# A nanobody against bacterial ribosomal protein bL21

Target, large ribosomal subunit protein bL21: MFAVIETGGKQVRVHVGDVVKLDTLPGDVGGEIVFDRVLMLGGSEGDAGDDTRVGSPTVDAATVRGSIVEHGRHKKIHIYTYKPRQNSNRKRAGHRQNYTAVKIESIDG

Starting nanobody: QVQLVESGGGPVEAGGSLRLSCAASGRTFSTITLAWFRQAPGKEREFLSVLVAFHAMYSIADSVKGRFTMSRDPAKITVYLQMNGLKPEDTAVYYCAARSNYGVPGWSNEANYDDWGQGTQVTVSS

Structure prediction before any mutation:
């Protein structure tokens, strides 16, 4: 069984046992996270979709629960900035985005 | 600039249940972050739970996990705290708090919340 959840303006397809990296979320490592916007529930991969439930916009009473496995930052992304009309040093900036890794523990619906 | 009104508190026997409500009004928006805190007599304010609406997500403090759950009314800016298996040590004033800056860590840190309700008293008798 899989779910498609909506979080942070994004749609994420998950299965129980998956570890997904999401935008920074609240809670301590080991803490429970509950997602309450479930857009779709389906059977195993390859199902014909007979047991597929599609929300309008969400599937009623469906939730996805996970546990926080880490809070981290993505590897720095070096942005190369070039100013061809200037006699100046090139500027590099490290950009880091925080994430929370969540293990999907259950899909209820 | 968000006004918060808690309700649903009161006396309850040990082992009982209460459902607290927090209605938000004023300058509200669908991405607001709303949290529950409580303060027992002579104790510091304790974080209980948070809804980060932008992420459609709840987090519950370990101290009340399994007994308290947070939910929301999908039609309005209202959150609930369902409290089950209440104990005398749950006696406290329960506060709803709001913040607009969901991108800043520290969800359990009361200093990061801009707007607070007046609180609702929960008293659990033995």
């Amino acid at each position: 069984m899989f779910a498609v959840i909506e979080t942070g303006g994004k749609q994420v397809r998950v299965h129980v046992g998956d570890v997904v990296k999401l935008d920074t979320l609240p809670g301590d490592v080991g803490g429970e996270i509950v997602f309450d916007r479930v857009l779709m529930l389906g059977g195993s991969e390859g199902d014909a979709g007979d047991d597929t439930r599609v929300g309008s916009p969400t599937v009623d009473a469906a939730t996805v629960r996970g546990s926080i496995v880490e809070h981290g930052r993505h590897k720095k992304i070096h942005i190369y900035t070039y100013k061809p009309r200037q006699n100046s040093n090139r500027k590099r900036a490290g950009h880091r985005q925080n994430y929370t890794a969540v293990k999907i523990e259950s899909i209820d619906g | 600039q968000v006004q918060l009104v808690e309700s649903g508190g009161g006396p309850v026997e040990a082992g009982g249940s209460l459902r607290l409500s927090c209605a938000a009004s004023g300058r509200t928006f669908s991405t607001i972050t709303l949290a529950w805190f409580r303060q027992a007599p002579g104790k510091e304010r304790e974080f209980l739970s948070v809804l980060v609406a932008f992420h459609a997500m709840y987090s519950i403090a370990d101290s009340v996990k399994g007994r308290f759950t947070m939910s929301r009314d999908p039609a309005k800016i209202t959150v609930y705290l369902q409290m089950n298996g209440l104990k005398p040590e749950d006696t406290a004033v329960y506060y709803c708090a709001a913040r607009s800056n969901y991108g800043v860590p520290g969800w359990s840190n009361e200093a990061n919340y801009d707007d607070w309700g007046q609180g609702t008293q929960v008293t659990v008798s033995s």

The site combines a target strand, around I33 to F35, with loops carrying G8, P26 and D36. The nanobody's second complementarity-determining region (CDR2) lies alongside it, with F54, A56 and Y58 making backbone-to-backbone hydrogen bonds to target G8, D36 and V34, respectively. W107 of CDR3 rests on target P26, and framework residue R72 forms a salt bridge with target D36.

Residues belong to the nanobody unless marked as the target's, and numbering is sequential along each chain rather than following an antibody scheme. All structures and binding effects described here are computed predictions, not measurements. Each mutant is made from, and compared with, the running best, initially the starting nanobody.

## CDR2 along the target strand

Y58F scores above the starting design and becomes the running best. Phenylalanine keeps the backbone bond to target V34 and the packing against target V34 and D36, giving up only tyrosine's hydrogen bond to the aspartate. That bond may not repay the cost of stripping water from the hydroxyl and the carboxylate.

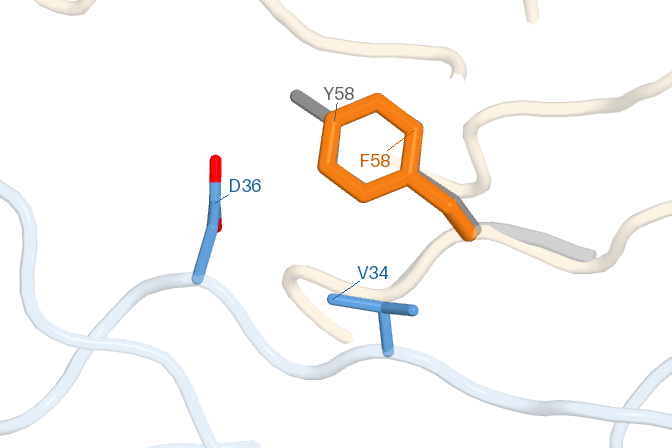
Y58F beside target V34 and D36, with the old side chain in gray, the new one in orange and target residues in blue. These views use one predicted model apiece and draw its polar contacts as dashes; some don't hold up in repeat predictions, and the text doesn't count them.

H55R is predicted to be severely damaging. Histidine hydrogen-bonds through its backbone to target T7 and lies against target L25, whereas the arginine mutant cannot be placed reliably on the target. A long, charged side chain may suit this spot poorly, but there are no dependable new contacts to show why.

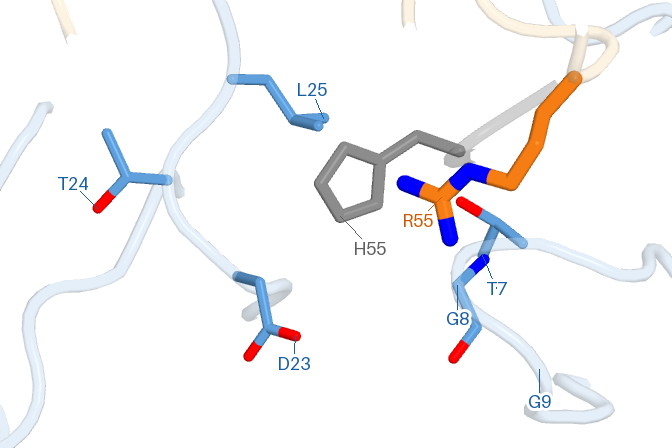
H55R, overlaid on the earlier design's pose, near target T7, G8, D23 and L25.

H55N+S59I scores about level with the running best and is not kept. N55 retains the backbone bond to target T7 but loses target L25. I59 trades serine's hydrogen bond and packing at target P26 for contact with target V29, which F47 also reaches. V50 and M57 leave target P26, and K65 loses its bond to the target G30 backbone. The gains and losses may cancel.

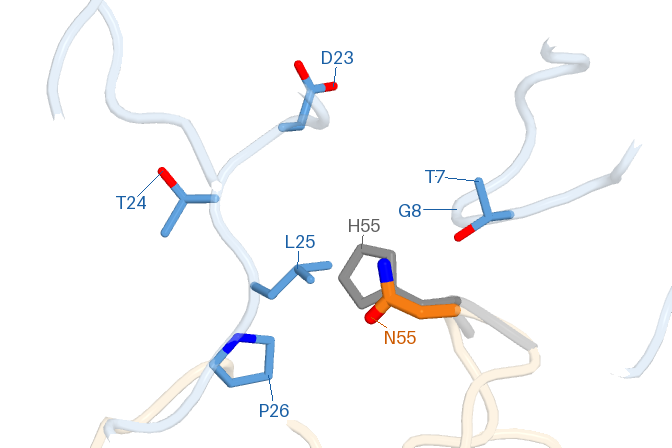
H55N among target T7, G8, L25 and P26.

A56G+F58I is a poorer predicted binder. The backbone bonds to target D36 and V34 survive, but alanine's contact with target R37 disappears, as does the ring's packing on target V34 and D36. This suggests that side-chain packing adds to what backbone pairing provides, although neither substitution can be blamed separately.

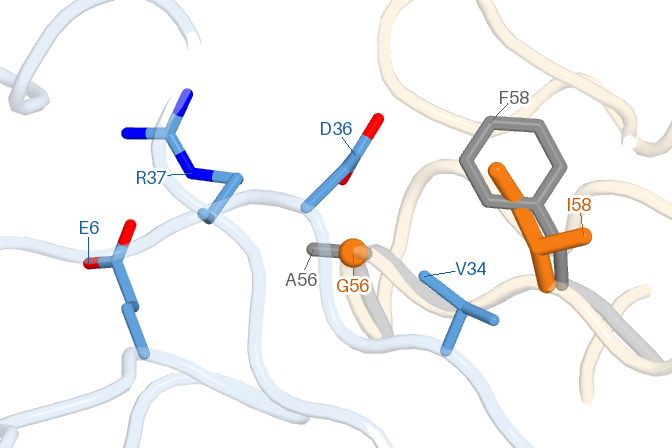
A56G+F58I beside target E6, V34, D36 and R37.

M57I scores far below the running best. Methionine nestles among target L25, P26, I33 and F35, a hydrophobic patch spanning loop and strand. With isoleucine, no trustworthy bound arrangement emerges. Both side chains are nonpolar, so shape is the likelier cause: methionine is long and flexible, while isoleucine branches next to the backbone.

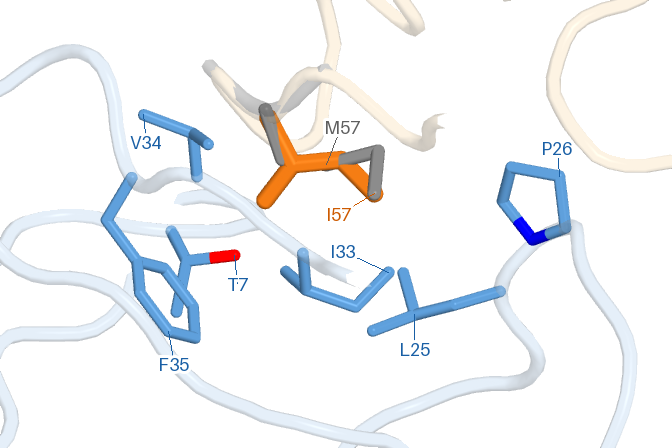
M57I at target L25, P26, I33 and F35.

H55R+A56G is predicted to be damaging. It replaces the side chains that touch target L25 and R37, and the resulting complex is too uncertain to interpret. The setback is smaller than with H55R alone, for reasons the contacts do not reveal.

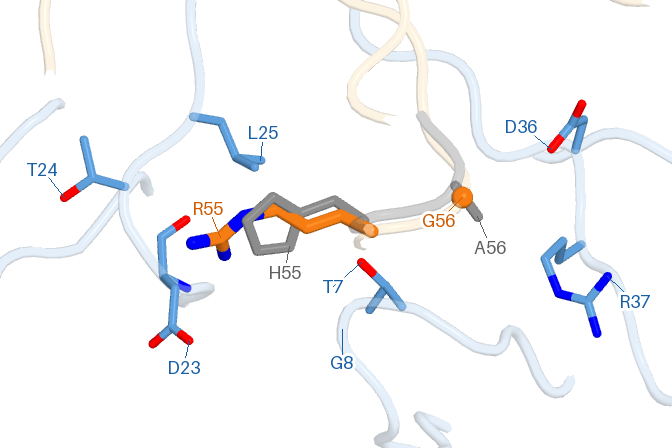
H55R+A56G with target T7, L25, D36 and R37.

A56P is a far poorer predicted binder. Alanine pairs with the backbone of target D36 and touches target R37, but the proline mutant has no reliable placement. Proline lacks an amide hydrogen and restricts backbone angles, either of which could disrupt strand pairing. The running best still carries only Y58F.

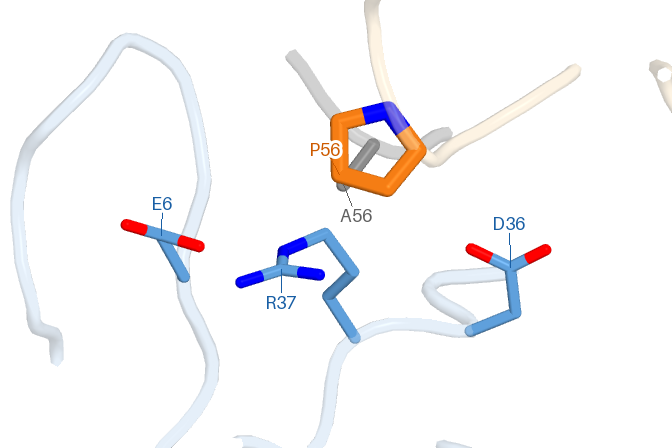
A56P next to target E6, D36 and R37.

## CDR3 and CDR2 between target P26 and D36

W107Y is predicted to be advantageous and joins Y58F in the running best. Tryptophan covers target L25 and P26, while tyrosine covers target P26 and G27. S59 shifts its hydrogen bond from the backbone of target P26 to that of target E32, V50 loses target P26, and F58 stops packing against target V34. The smaller ring may fit the loop better, or the benefit may come from this wider adjustment.

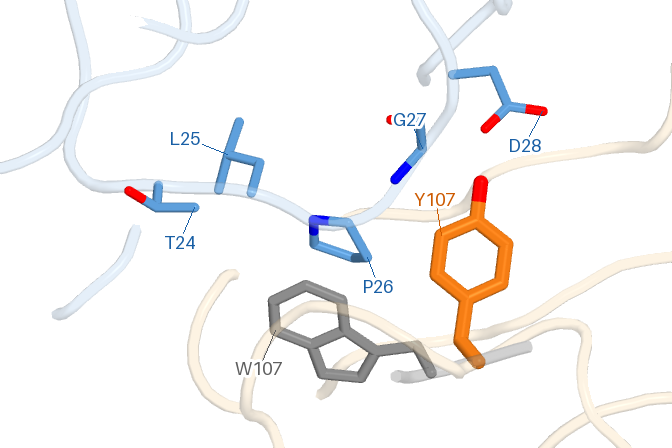
W107Y against the target loop from T24 to D28.

H55R, now alongside Y107, scores far below the running best. Arginine keeps histidine's contacts and adds hydrogen bonds to the backbone of target D23 and T24, while V50 and S59 return to target P26. However, F54 loses its backbone bond to target G8, S59 its bond to target E32, and Y107 its contact with target G27. Accommodating arginine appears to cost more elsewhere than it earns locally.

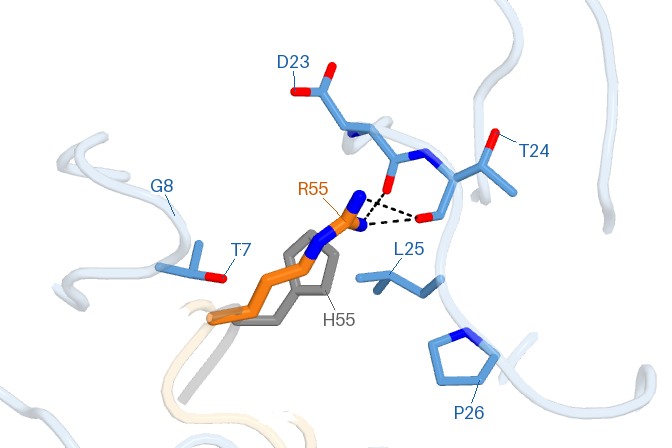
H55R with target T7, G8, D23, T24 and L25.

In this background, M57I is predicted to be severely damaging. Isoleucine reaches target L25, I33 and F35 but misses target P26, and Y107 loses target G27. New hydrogen bonds from H55 to target T7 and G8, and renewed contact between V50 and target P26, do not compensate for what is probably a poorer fit in the patch.

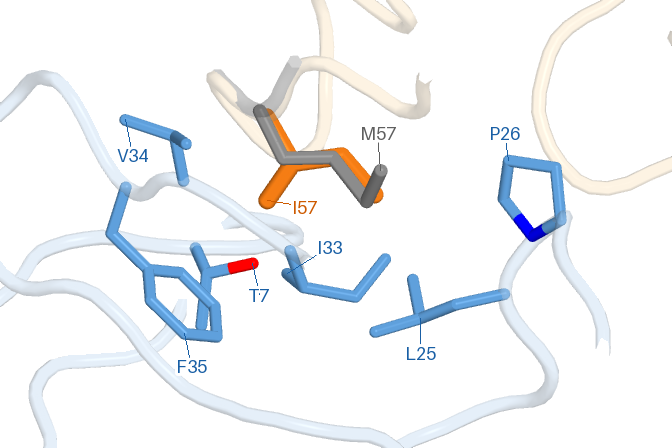
M57I surrounded by target T7, L25, P26, I33 and F35.

The reversion F58Y scores below the running best. Tyrosine regains its hydrogen bond to target D36 and its packing on target V34. V50 and S59 touch target P26, and K65 bonds to the target G30 backbone, but S59 loses target E32 and Y107 loses target G27. Added contacts evidently need not improve predicted binding.

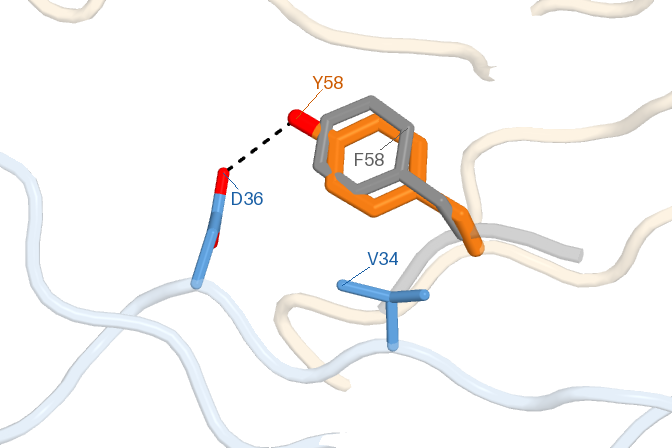
F58Y beside target V34 and D36.

A56R is a far poorer predicted binder. Alanine's backbone bond to target D36 and contact with target R37 give way to a complex that cannot be modelled with confidence. Arginine may be too bulky where the backbones approach so closely, and it would bring positive charge near target R37.

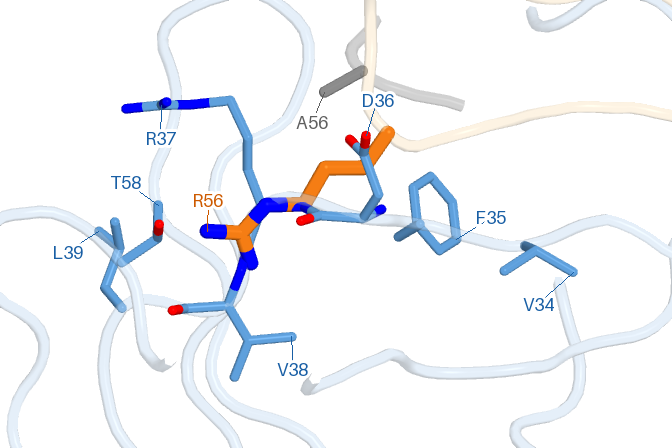
A56R, overlaid on the earlier design's pose, near target V34 to L39.

Y107T is predicted to be tolerated, with no clear change, so the running best keeps tyrosine. Threonine holds on to target P26 but does not reach target G27. Losing that contact is therefore unlikely to explain, by itself, the setbacks in other mutants that lack it.

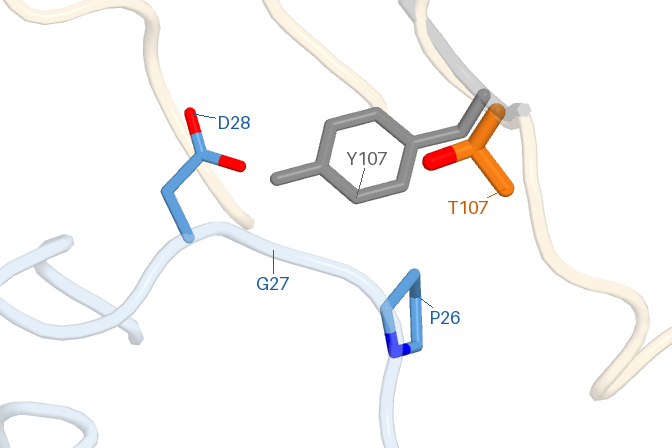
Y107T against target P26, G27 and D28.

## The interface rim and the CDR2 core

S59R+N112T scores above the running best, and both substitutions are carried forward. R59 exchanges serine's bond to the target E32 backbone for one to the target D28 backbone, and lies against target I33. Position 112, in CDR3, makes no persistent target contact before or after. Arginine's reach offers a possible explanation, but the two effects are not separated.

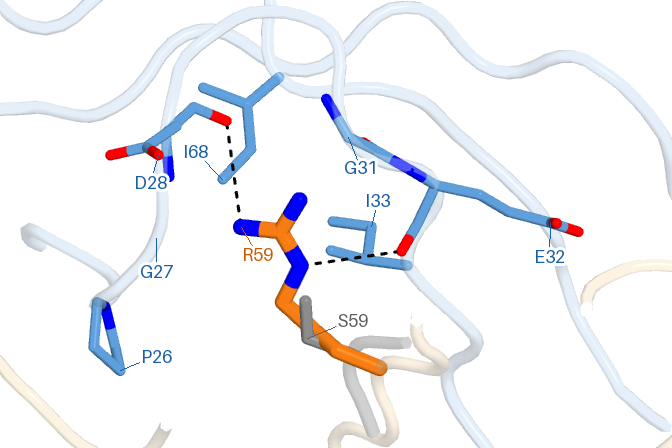
S59R near target D28, E32 and I33.

M57I+N101Y is predicted to be severely damaging. M57 occupies the hydrophobic patch, N101 in CDR3 has no lasting contact with the target, and the mutant's binding geometry is unresolved. The earlier behavior of M57I could account for the result, leaving the effect of N101Y unknown.

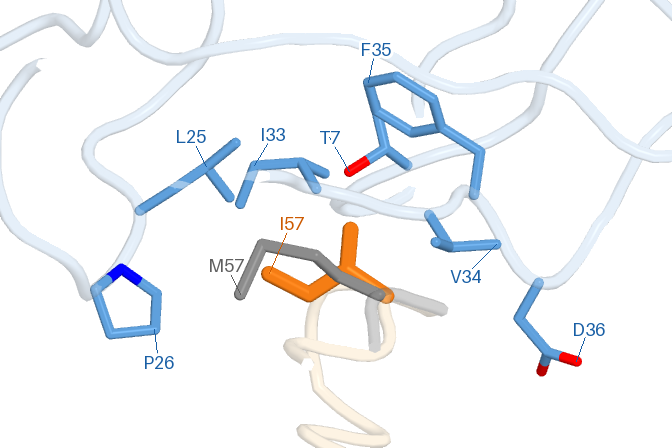
M57I, from the double mutant, with target L25, P26, I33 and F35.

M57I alone scores far below the same running best, so this loss does not require N101Y. Here isoleucine touches the same target residues as methionine. F58 gains packing on target V34 and R72 on target D36, while F54 loses packing on target G8 and Y107 on target G27. The contacts do not readily explain so large an effect, though the branched side chain may seat the loop differently.

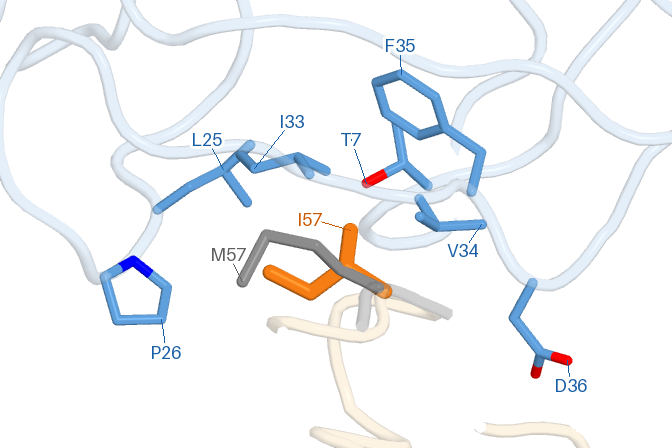
M57I with target L25, P26 and I33 to D36.

R59S+S100D is a better predicted binder and becomes the running best. Serine recovers its bond to the target E32 backbone, giving up arginine's contacts with target D28 and I33. Neither serine nor aspartate at CDR3 position 100 touches the target consistently. An indirect effect on loop shape or charge is possible, but the contacts leave the gain unexplained.

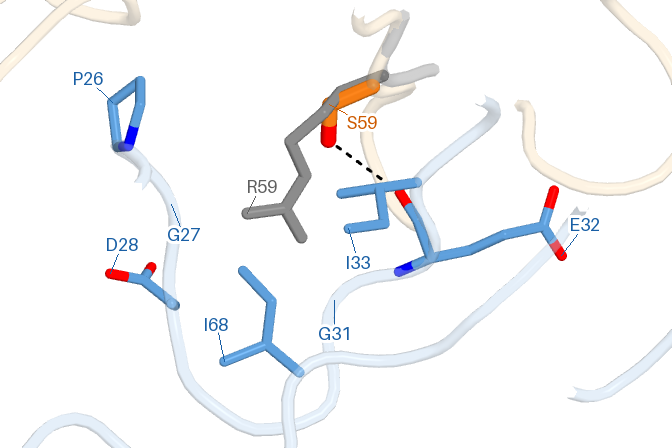
R59S near target D28, E32 and I33.

F58Y, made in this background, scores far below the running best. Tyrosine again adds a hydrogen bond to target D36 and packing on target V34, and again S59 loses target E32 and Y107 loses target G27. The recurrence suggests that accommodating the hydroxyl shifts the interface unfavorably.

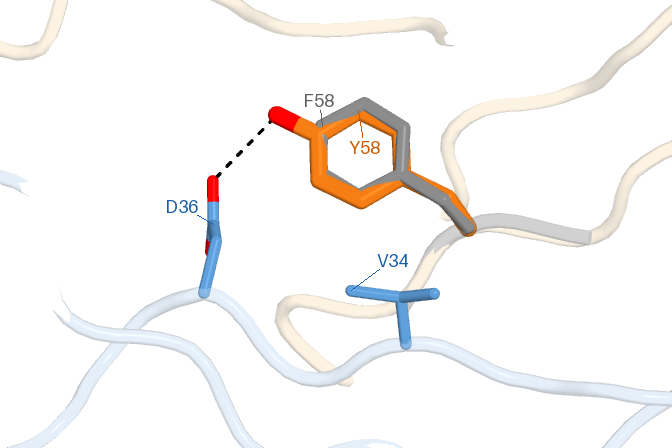
F58Y with target V34 and D36.

## The whole interface

The overall best design carries Y58F+S100D+W107Y+N112T. It is a far better predicted binder than the starting nanobody, and its interface is modelled with confidence.

Final sequence: QVQLVESGGGPVEAGGSLRLSCAASGRTFSTITLAWFRQAPGKEREFLSVLVAFHAMFSIADSVKGRFTMSRDPAKITVYLQMNGLKPEDTAVYYCAARDNYGVPGYSNEATYDDWGQGTQVTVSS

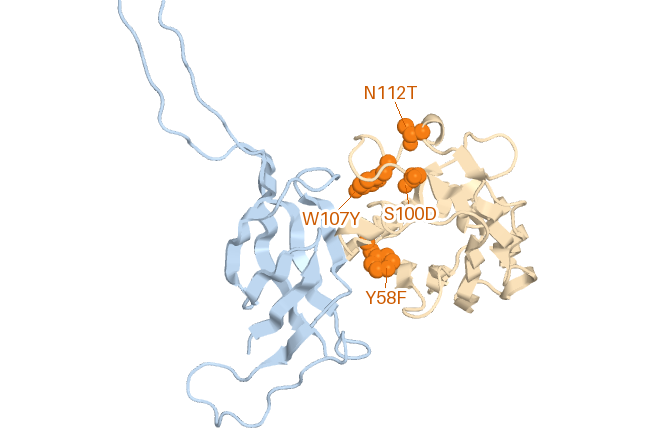
The final complex, with the target in pale blue, the nanobody in pale orange and side chains that differ from the start as orange spheres.

For this target, the predictions favor a CDR2 whose backbone bonds to target T7, G8, V34 and D36, supported by closely fitting side chains. They prefer a small alanine at 56, a flexible methionine at 57 for the hydrophobic patch, and phenylalanine at 58. Histidine suits position 55, with asparagine tolerated at least alongside S59I. Around this core, K65 and R72 form modelled salt bridges with target E32 and D36, although neither is tested by substitution.

The rim appears more permissive. At 107, beside target P26, tyrosine scores above tryptophan and about level with threonine. Position 59 accommodates serine or arginine, each able to bond to the target backbone. D100 and T112 are favored as a pair without steady target contact, and their separate contributions are unknown.

The predictions argue against arginine at 55, proline or arginine at 56, isoleucine at 57 and tyrosine at 58, even where the substitution adds hydrogen bonds.